# Reading the interface between a nanobody and a DUF2283 protein

## The starting design and how it sits

The starting design is a 126-residue nanobody that lies against the strands and adjoining loops of its target, a DUF2283 domain-containing protein from unclassified Spirochaetota. All structures and outcomes here come from computation, not experiment.

Target sequence: MKNLIIRDDQISLDFAVIEGEDFNSLIYAEQKGVGQNIDAMDEKGNTLTLRIDSIIDGRMVVQITEMIPPAKKPRA

Starting nanobody: QVQLVESGGGLVQAGDSLRLSCAASGRTSSIKAMAWFRQAPGKEREFVAAIYIVVDLPYYADSVRGRFTISKDNAKNTVNLRMNSLKSEDTAIYYCAAVLPSGSVNLPNENDYDYWGQGTQVTVSS

A model of the two together, with the target as the first chain:
């Protein structure tokens, strides 16, 4: 999975809307479809698992089914 | 258990506007999306509009896009359909429907909806 970032303004509760270039990449480059999972991150660095709920009019509605906080960075 | 009650139907003239309301009661916090379907005499029921409740994302059939607006009223657990520029072709019984989270949903497909209202008549005279 490429580094998909979901912005806070795309999220409401446990749902998000993906559109634009990210949508095109998921559909045409990665050939994702309804019911499949997508790996992503939010703006806080949490790792997200997204399930594609529907695809309509160039928009993808996903449900956030898992959120894992970022790991503590080791010291350099 | 969810109950849906439509209101706002009536007789109007072509070019008029009308607002339908669908009030949801029961376990409404679990509703993923709500929609309007319509059925004209002698025709199969057809999709009109839907809205994903949490992300507030509307979707419309091509025949109504630009004329109808679906919206939600969180304070009343109500979904509204504002119908502008009504045509005689819009004459139908309008049904409210709701889908619960149980996997993915095909919004235009009536078979994906779990709960239905009894319908409200809209009649548009020429």
């Amino acid at each position: 999975m490429k580094n998909l970032i979901i912005r806070d303004d795309q999220i409401s509760l446990d749902f998000a809307v993906i559109e634009g270039e990210d949508f095109n990449s998921l559909i045409y480059a990665e050939q994702k479809g309804v019911g499949q999972n997508i790996d992503a991150m939010d703006e806080k660095g949490n790792t997200l698992t997204l399930r594609i709920d529907s695809i309509i009019d160039g928009r993808m509605v996903v449900q956030i089914t898992e959120m894992i906080p970022p790991a503590k960075k080791p010291r350099a | 258990q969810v109950q849906l009650v439509e209101s706002g139907g009536g007789l109007v003239q072509a070019g008029d506007s009308l607002r339908l309301s669908c009030a949801a009661s029961g376990r409404t916090s679990s509703i993923k999306a709500m929609a309007w379907f319509r059925q004209a005499p002698g025709k199969e029921r057809e999709f009109v509009a839907a809205i994903y409740i949490v992300v507030d994302l509307p979707y419309y059939a091509d025949s109504v896009r630009g004329r109808f607006t679906i919206s939600k009223d969180n304070a009343k657990n109500t979904v509204n359909l504002r119908m502008n520029s009504l045509k005689s072709e819009d004459t139908a019984i309008y049904y409210c429907a709701a889908v619960l989270p149980s996997g993915s949903v095909n919004l235009p497909n009536e078979n994906d909806y779990d709960y239905w209202g009894q319908g409200t008549q809209v009649t548009v005279s020429s």

Numbering is sequential along each chain, with no antibody scheme. In the binder's CDR2, Val54, Val55 and Leu57 cover a patch around target Phe15 and Val17, Tyr52 hydrogen-bonds to target Asp53 and Ser54, and Tyr59 rests on target Ile56. From CDR3, Ser104 and Val105 bond to the target strand running from Arg51 to Asp53, while Leu107 meets target Ile56. Salt bridges join CDR1 Lys32 to target Asp53 and framework Arg65 to target Asp57.

Each trial alters the baseline, meaning the best design so far, and is compared with it.

## The binder's loops against the target's strands

Problem: What happens when A33V in CDR1 is paired with P101R in CDR3?

Solution: The pair is predicted to be beneficial and enters the baseline. Binder Pro101 has no lasting contact, whereas arginine forms a salt bridge with target Asp14, though binder Ser104 loses its bond to target Arg51. Binder residue 33 has no stable contact either way. The bridge is a plausible cause, but neither change is tested alone.

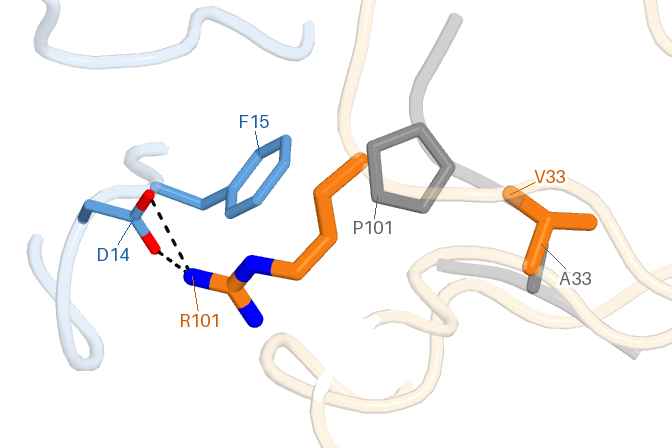
P101R and A33V with target Asp14 and Phe15, showing old side chains in gray, new ones in orange and target residues in blue. The close-ups each come from a single predicted structure, whose polar contacts are dashed; the discussion ignores those that don't recur across predictions.

Problem: Does it matter if S104V replaces a CDR3 hydroxyl with a branched hydrocarbon?

Solution: The change is predicted to be neutral, and serine stays. Binder Ser104 hydrogen-bonds to the backbone of target Ile52 and leans on Asp53; valine instead rests against target Val34 and Arg51. The new packing may roughly repay the lost bonding.

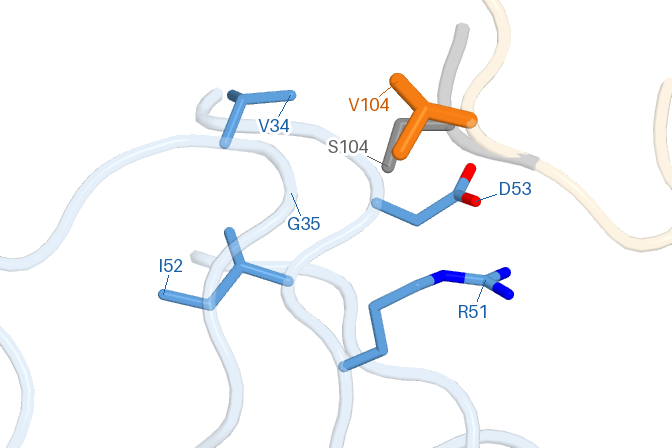
S104V among target Val34, Arg51, Ile52 and Asp53.

Problem: How does the design fare with L57I in CDR2 and S102G in CDR3?

Solution: It ranks higher, and both changes are kept. In the baseline, binder Leu57 contacts only target Arg59, while isoleucine also reaches Val17, Ile56 and Val61. Branching nearer the backbone seems to suit this hydrophobic patch. Binder Gly102 merely grazes target Arg51 and Gln63, where serine has no lasting contact, but its flexibility could also contribute.

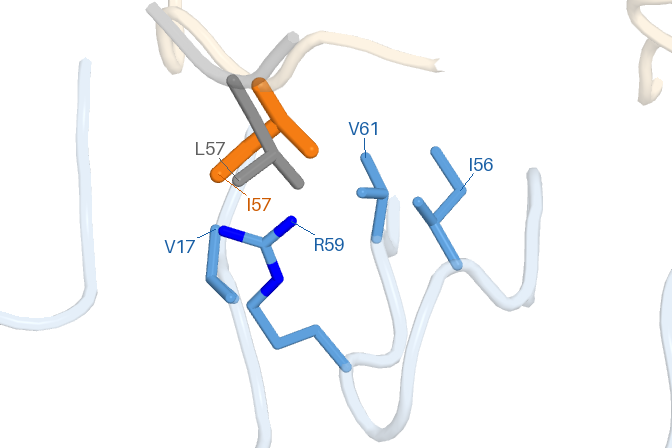
L57I with target Val17, Ile56, Arg59 and Val61.

Problem: What if Y52R exchanges a CDR2 aromatic ring for a positive charge?

Solution: This is predicted to be severely damaging. Binder Tyr52 lies against target Phe15, Ile56 and Val61 while hydrogen-bonding to Asp53 and Ser54. With arginine, the nanobody cannot be placed reliably, so a flexible, charged chain apparently cannot do both jobs.

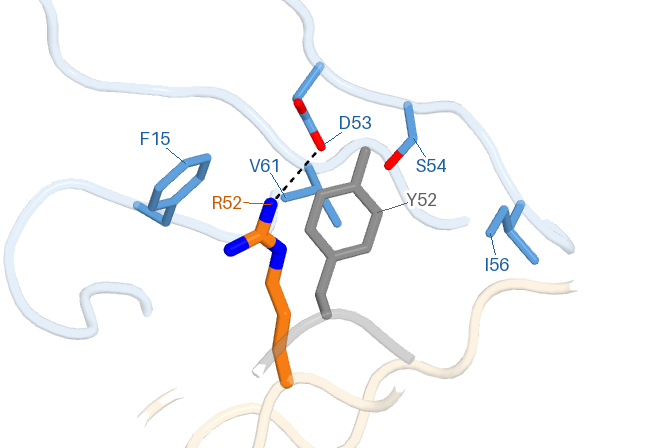
Y52R with target Phe15, Asp53, Ser54, Ile56 and Val61.

## CDR3 and its CDR2 neighbours

Problem: G103Q gives a CDR3 glycine a polar side chain. Which way does the design move?

Solution: It ranks better and becomes the baseline. Both residues only brush target Arg51 and Asp53, so direct contacts do not explain the gain. Binder Val105 recovers a backbone hydrogen bond to target Asp53, lost with L57I and S102G, which suggests that the loop settles differently.

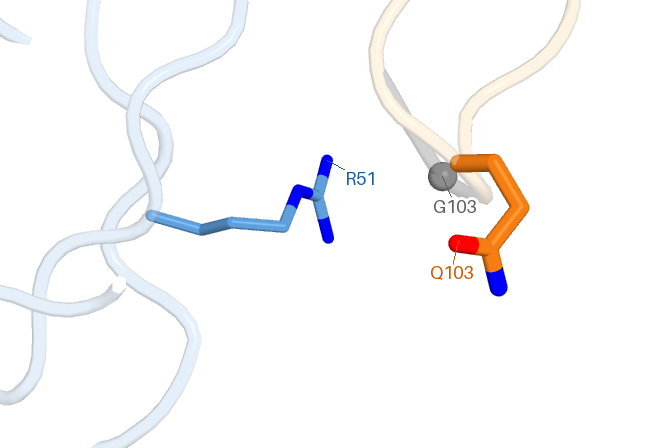
G103Q beside target Arg51.

Problem: What follows from making R101T and S104N together in CDR3?

Solution: The design ranks far lower. Binder Arg101 packs against target Asp14 and Phe15, and threonine gives up that packing along with the salt bridge. Binder Asn104 bonds to target Arg51 in place of the Ile52 backbone. The missing bridge is a likely cost, though either change may contribute.

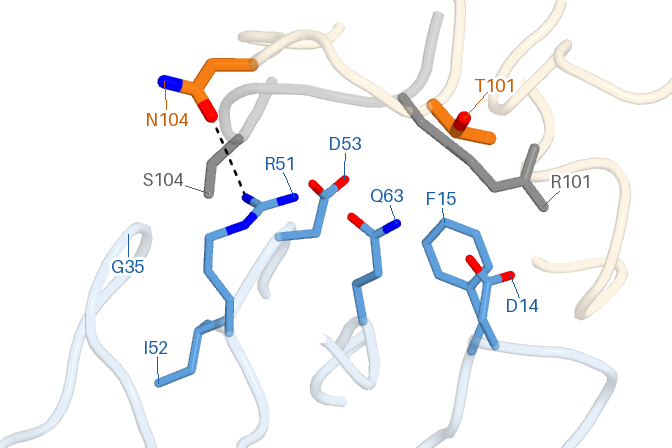
R101T and S104N with target Asp14, Phe15, Arg51 and Ile52.

Problem: How do two conservative CDR2 changes, V54I and I57L, compare with the baseline?

Solution: Together they are expected to hurt. Binder Ile54 touches target Ser12, Leu13 and Phe15 just as valine does, but binder Leu57 lets go of target Val17 and Val61. Binder Tyr52 also loses target Phe15 and Ile56. Shape seems to matter here even among hydrophobic residues.

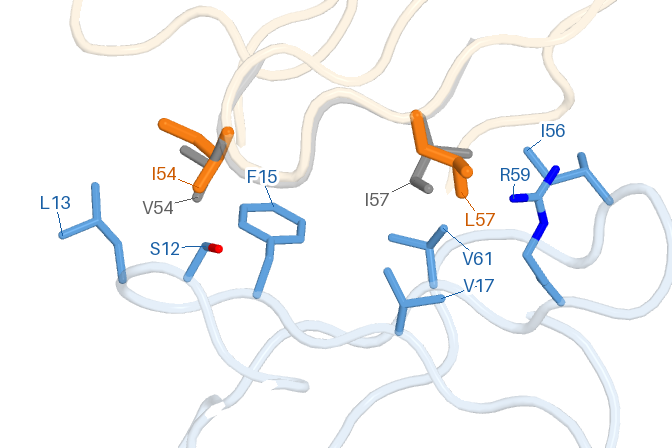
V54I and I57L with target Leu13, Phe15, Val17, Ile56 and Val61.

Problem: What does a large aromatic side chain do in CDR3, as in V105Y?

Solution: It is predicted to be strongly deleterious. The backbone of binder Val105 hydrogen-bonds to target Asp53 and Ser54, whereas tyrosine hardly reaches Asp53. Binder Gly102 also loses the backbone bond it now makes to target Arg51. The ring probably keeps the loop from lying close to the strand.

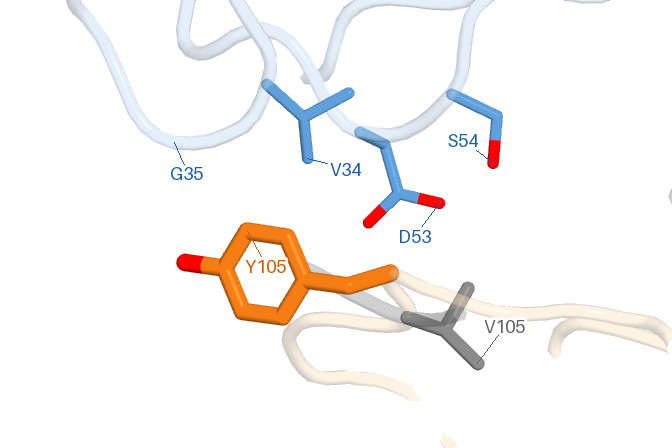
V105Y with target Val34, Gly35, Asp53 and Ser54.

Problem: Suppose V55M in CDR2 accompanies Q103K in CDR3. What results?

Solution: This trial ranks far worse. Binder Val55 sits on target Phe15 and Val17; methionine leaves Val17 and adds Ser12, Ala16 and Val61. Meanwhile, binder Tyr52 loses packing against target Phe15, Asp53 and Ser54, perhaps displaced by the longer chain. Binder Lys103 stays as peripheral as glutamine, though its charge near target Arg51 could matter.

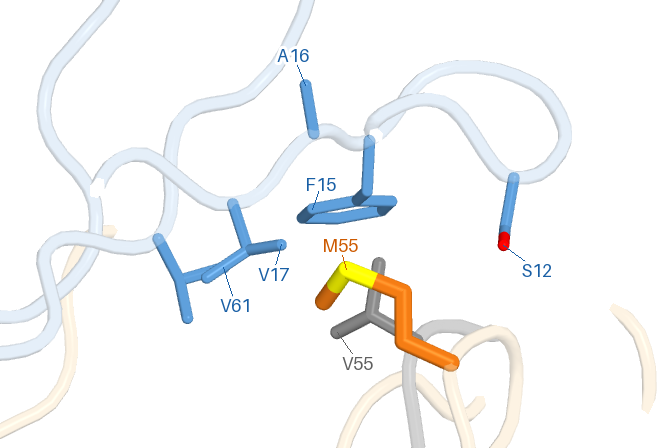
V55M with target Ser12, Phe15, Ala16, Val17 and Val61.

Problem: Where do I57L and R101P, which restore two starting residues, leave the design?

Solution: It ranks much lower than the baseline. Binder Leu57 retains only target Arg59, and binder Pro101 abandons target Asp14 and Phe15. Hydrophobic packing and a salt bridge disappear together, so their separate costs are unknown.

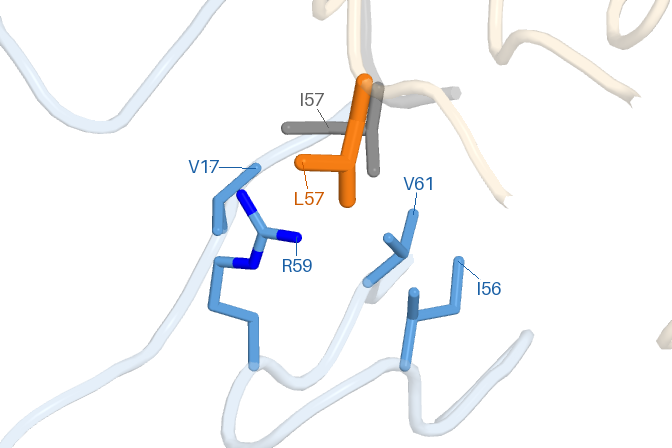
I57L with target Val17, Ile56, Arg59 and Val61.

## Along the target from Arg51 to Ile56

Problem: What is the effect of Y52L in CDR2 combined with L107P in CDR3?

Solution: The combination is expected to hurt greatly, and no dependable binding arrangement emerges. Leucine lacks the ring and hydroxyl of binder Tyr52, while proline constrains the backbone where binder Leu107 meets target Ile56. Either could unsettle the interface.

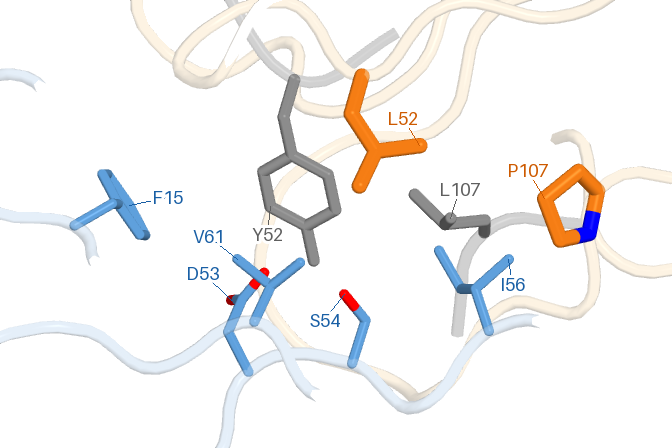
Y52L and L107P with target Phe15, Asp53, Ser54 and Ile56.

Problem: Y59S shrinks a CDR2 side chain, and G102A adds a methyl group in CDR3. What is the net result?

Solution: The design ranks worse. Binder Ser59 still touches target Ile56, as tyrosine does, but binder Ala102 lacks glycine's backbone bond to target Arg51. Binder Val54 and Arg101 also slip off target Phe15. The loop may favor a shape that glycine adopts more easily, although the lost ring could count too.

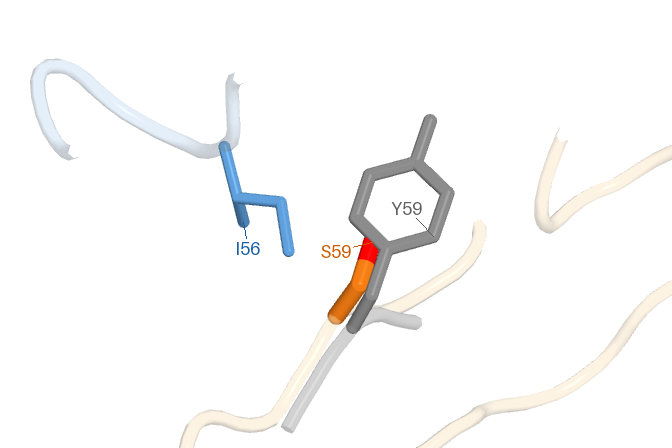
Y59S beside target Ile56.

Problem: How about P58G in CDR2 with S104T in CDR3?

Solution: These changes are predicted to be deleterious. Binder residue 58 only skims the target in either form. Binder Thr104 keeps a hydroxyl and adds contact with target Val34 and Arg51, yet loses the bond to Ile52. Valine makes a similar trade with a neutral outcome, so losing proline's rigidity may be part of the cost.

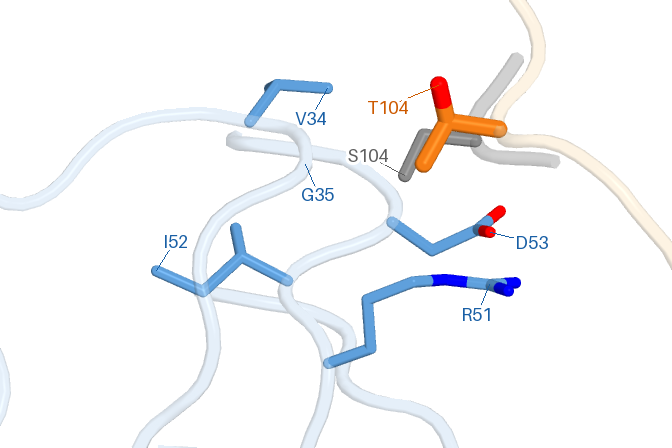
S104T among target Val34, Arg51, Ile52 and Asp53.

## Around target Phe15 and the nearby charges

Problem: What comes of V55F in CDR2 together with R101N in CDR3?

Solution: The pair is predicted to be highly damaging. Binder Phe55 keeps valine's partners and adds target Ser12 and Ala16, while binder Asn101 swaps the bridge to target Asp14 for a hydrogen bond to Gln63. Binder Tyr52 and Ile57 lose target Phe15 and Val61, respectively. The added contacts apparently fail to replace those lost.

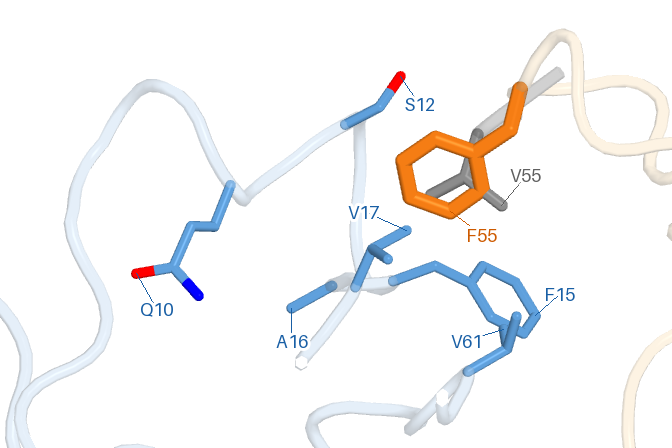
V55F with target Ser12, Phe15, Ala16 and Val17.

Problem: K32E reverses a CDR1 charge, alongside Y59S in CDR2. How does this trial rank?

Solution: It ranks far lower, and the nanobody's position becomes uncertain. Binder Lys32 rests on target Phe15 and pairs with Asp53, despite the nearby positive Arg51. Glutamate might suit that arginine but would repel the aspartate. The milder loss in the earlier Y59S trial points toward the charge reversal without isolating it.

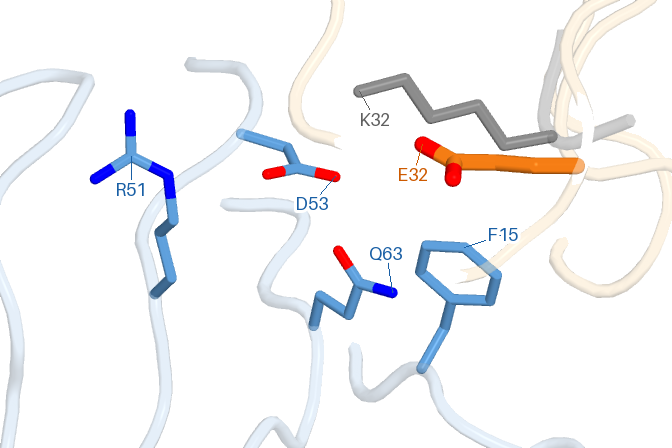
K32E with target Phe15, Arg51, Asp53 and Gln63.

Problem: What do two aspartates bring, through K32D in CDR1 and G102D in CDR3?

Solution: They are expected to hurt badly, leaving no trustworthy model of the complex. Binder Lys32 can no longer pair with target Asp53, and the glycine that bonds to target Arg51 is replaced. Repulsion from target Asp53 plausibly outweighs any attraction to Arg51.

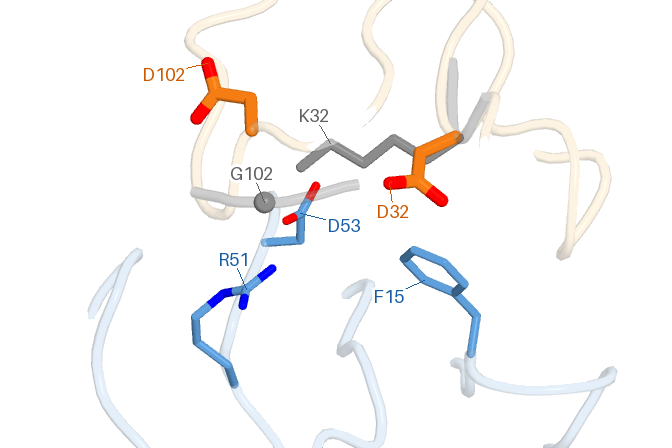
K32D and G102D laid onto the earlier design's pose, with target Phe15, Arg51 and Asp53.

Problem: How does the baseline respond to V54I in CDR2 with R101G in CDR3?

Solution: The variant ranks much worse. Binder Ile54 again keeps valine's contacts, whereas binder Gly101 has no side chain to offer target Asp14 or Phe15. Every trial that removes this arginine falls steeply, which suggests that it matters, although each includes a second change.

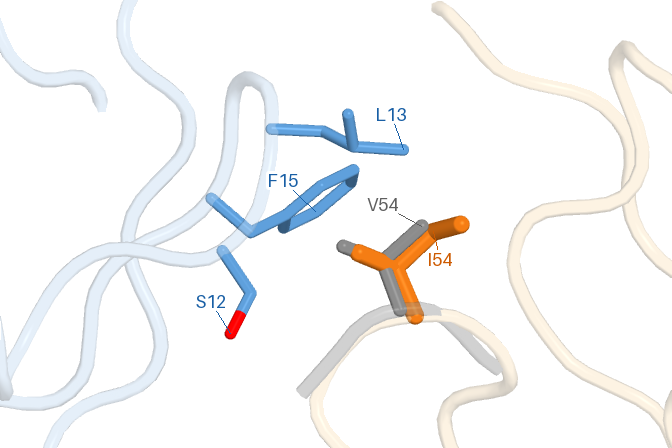
V54I with target Ser12, Leu13 and Phe15.

## The interface as a whole

The best design carries A33V, L57I, P101R, S102G and G103Q. It ranks far better than the start, and its interface is predicted with confidence.

Final nanobody: QVQLVESGGGLVQAGDSLRLSCAASGRTSSIKVMAWFRQAPGKEREFVAAIYIVVDIPYYADSVRGRFTISKDNAKNTVNLRMNSLKSEDTAIYYCAAVLRGQSVNLPNENDYDYWGQGTQVTVSS

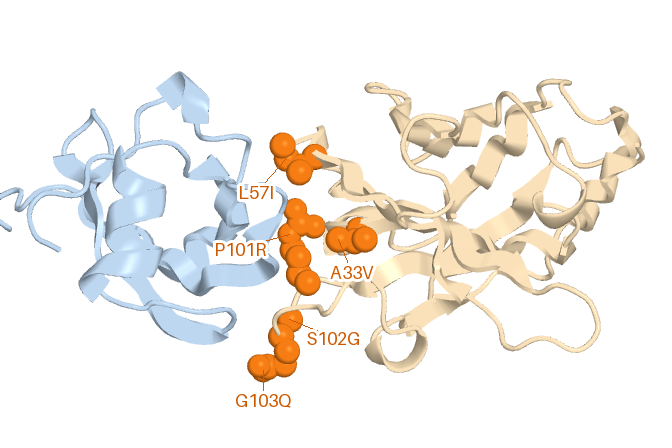
The whole final complex, with the target pale blue, the binder pale orange and side chains that differ from the start as orange spheres.

The predictions favor a closely fitted CDR2 over target Phe15, Val17, Ile56 and Val61. That means binder Tyr52 for both packing and hydrogen bonds, compact valines at 54 and 55, and isoleucine at 57. Binder Tyr59 and Leu107 add cover for target Ile56.

Around this patch, they favor positive side chains facing the target's aspartates: binder Lys32 for Asp53 and binder Arg101 for Asp14. Binder Arg65 pairs with target Asp57 but is never varied. Along the target strand, CDR3 does well with small residues that allow close hydrogen bonding, namely Gly102, Ser104 and Val105. Valine is tolerated at binder position 104, and glutamine is preferred to glycine at 103.

The clearest things to avoid in the binder are arginine at 52 and tyrosine at 105, each tested alone. Paired changes also argue against acids at 32, larger side chains at 55, leucine at 57 and giving up Arg101.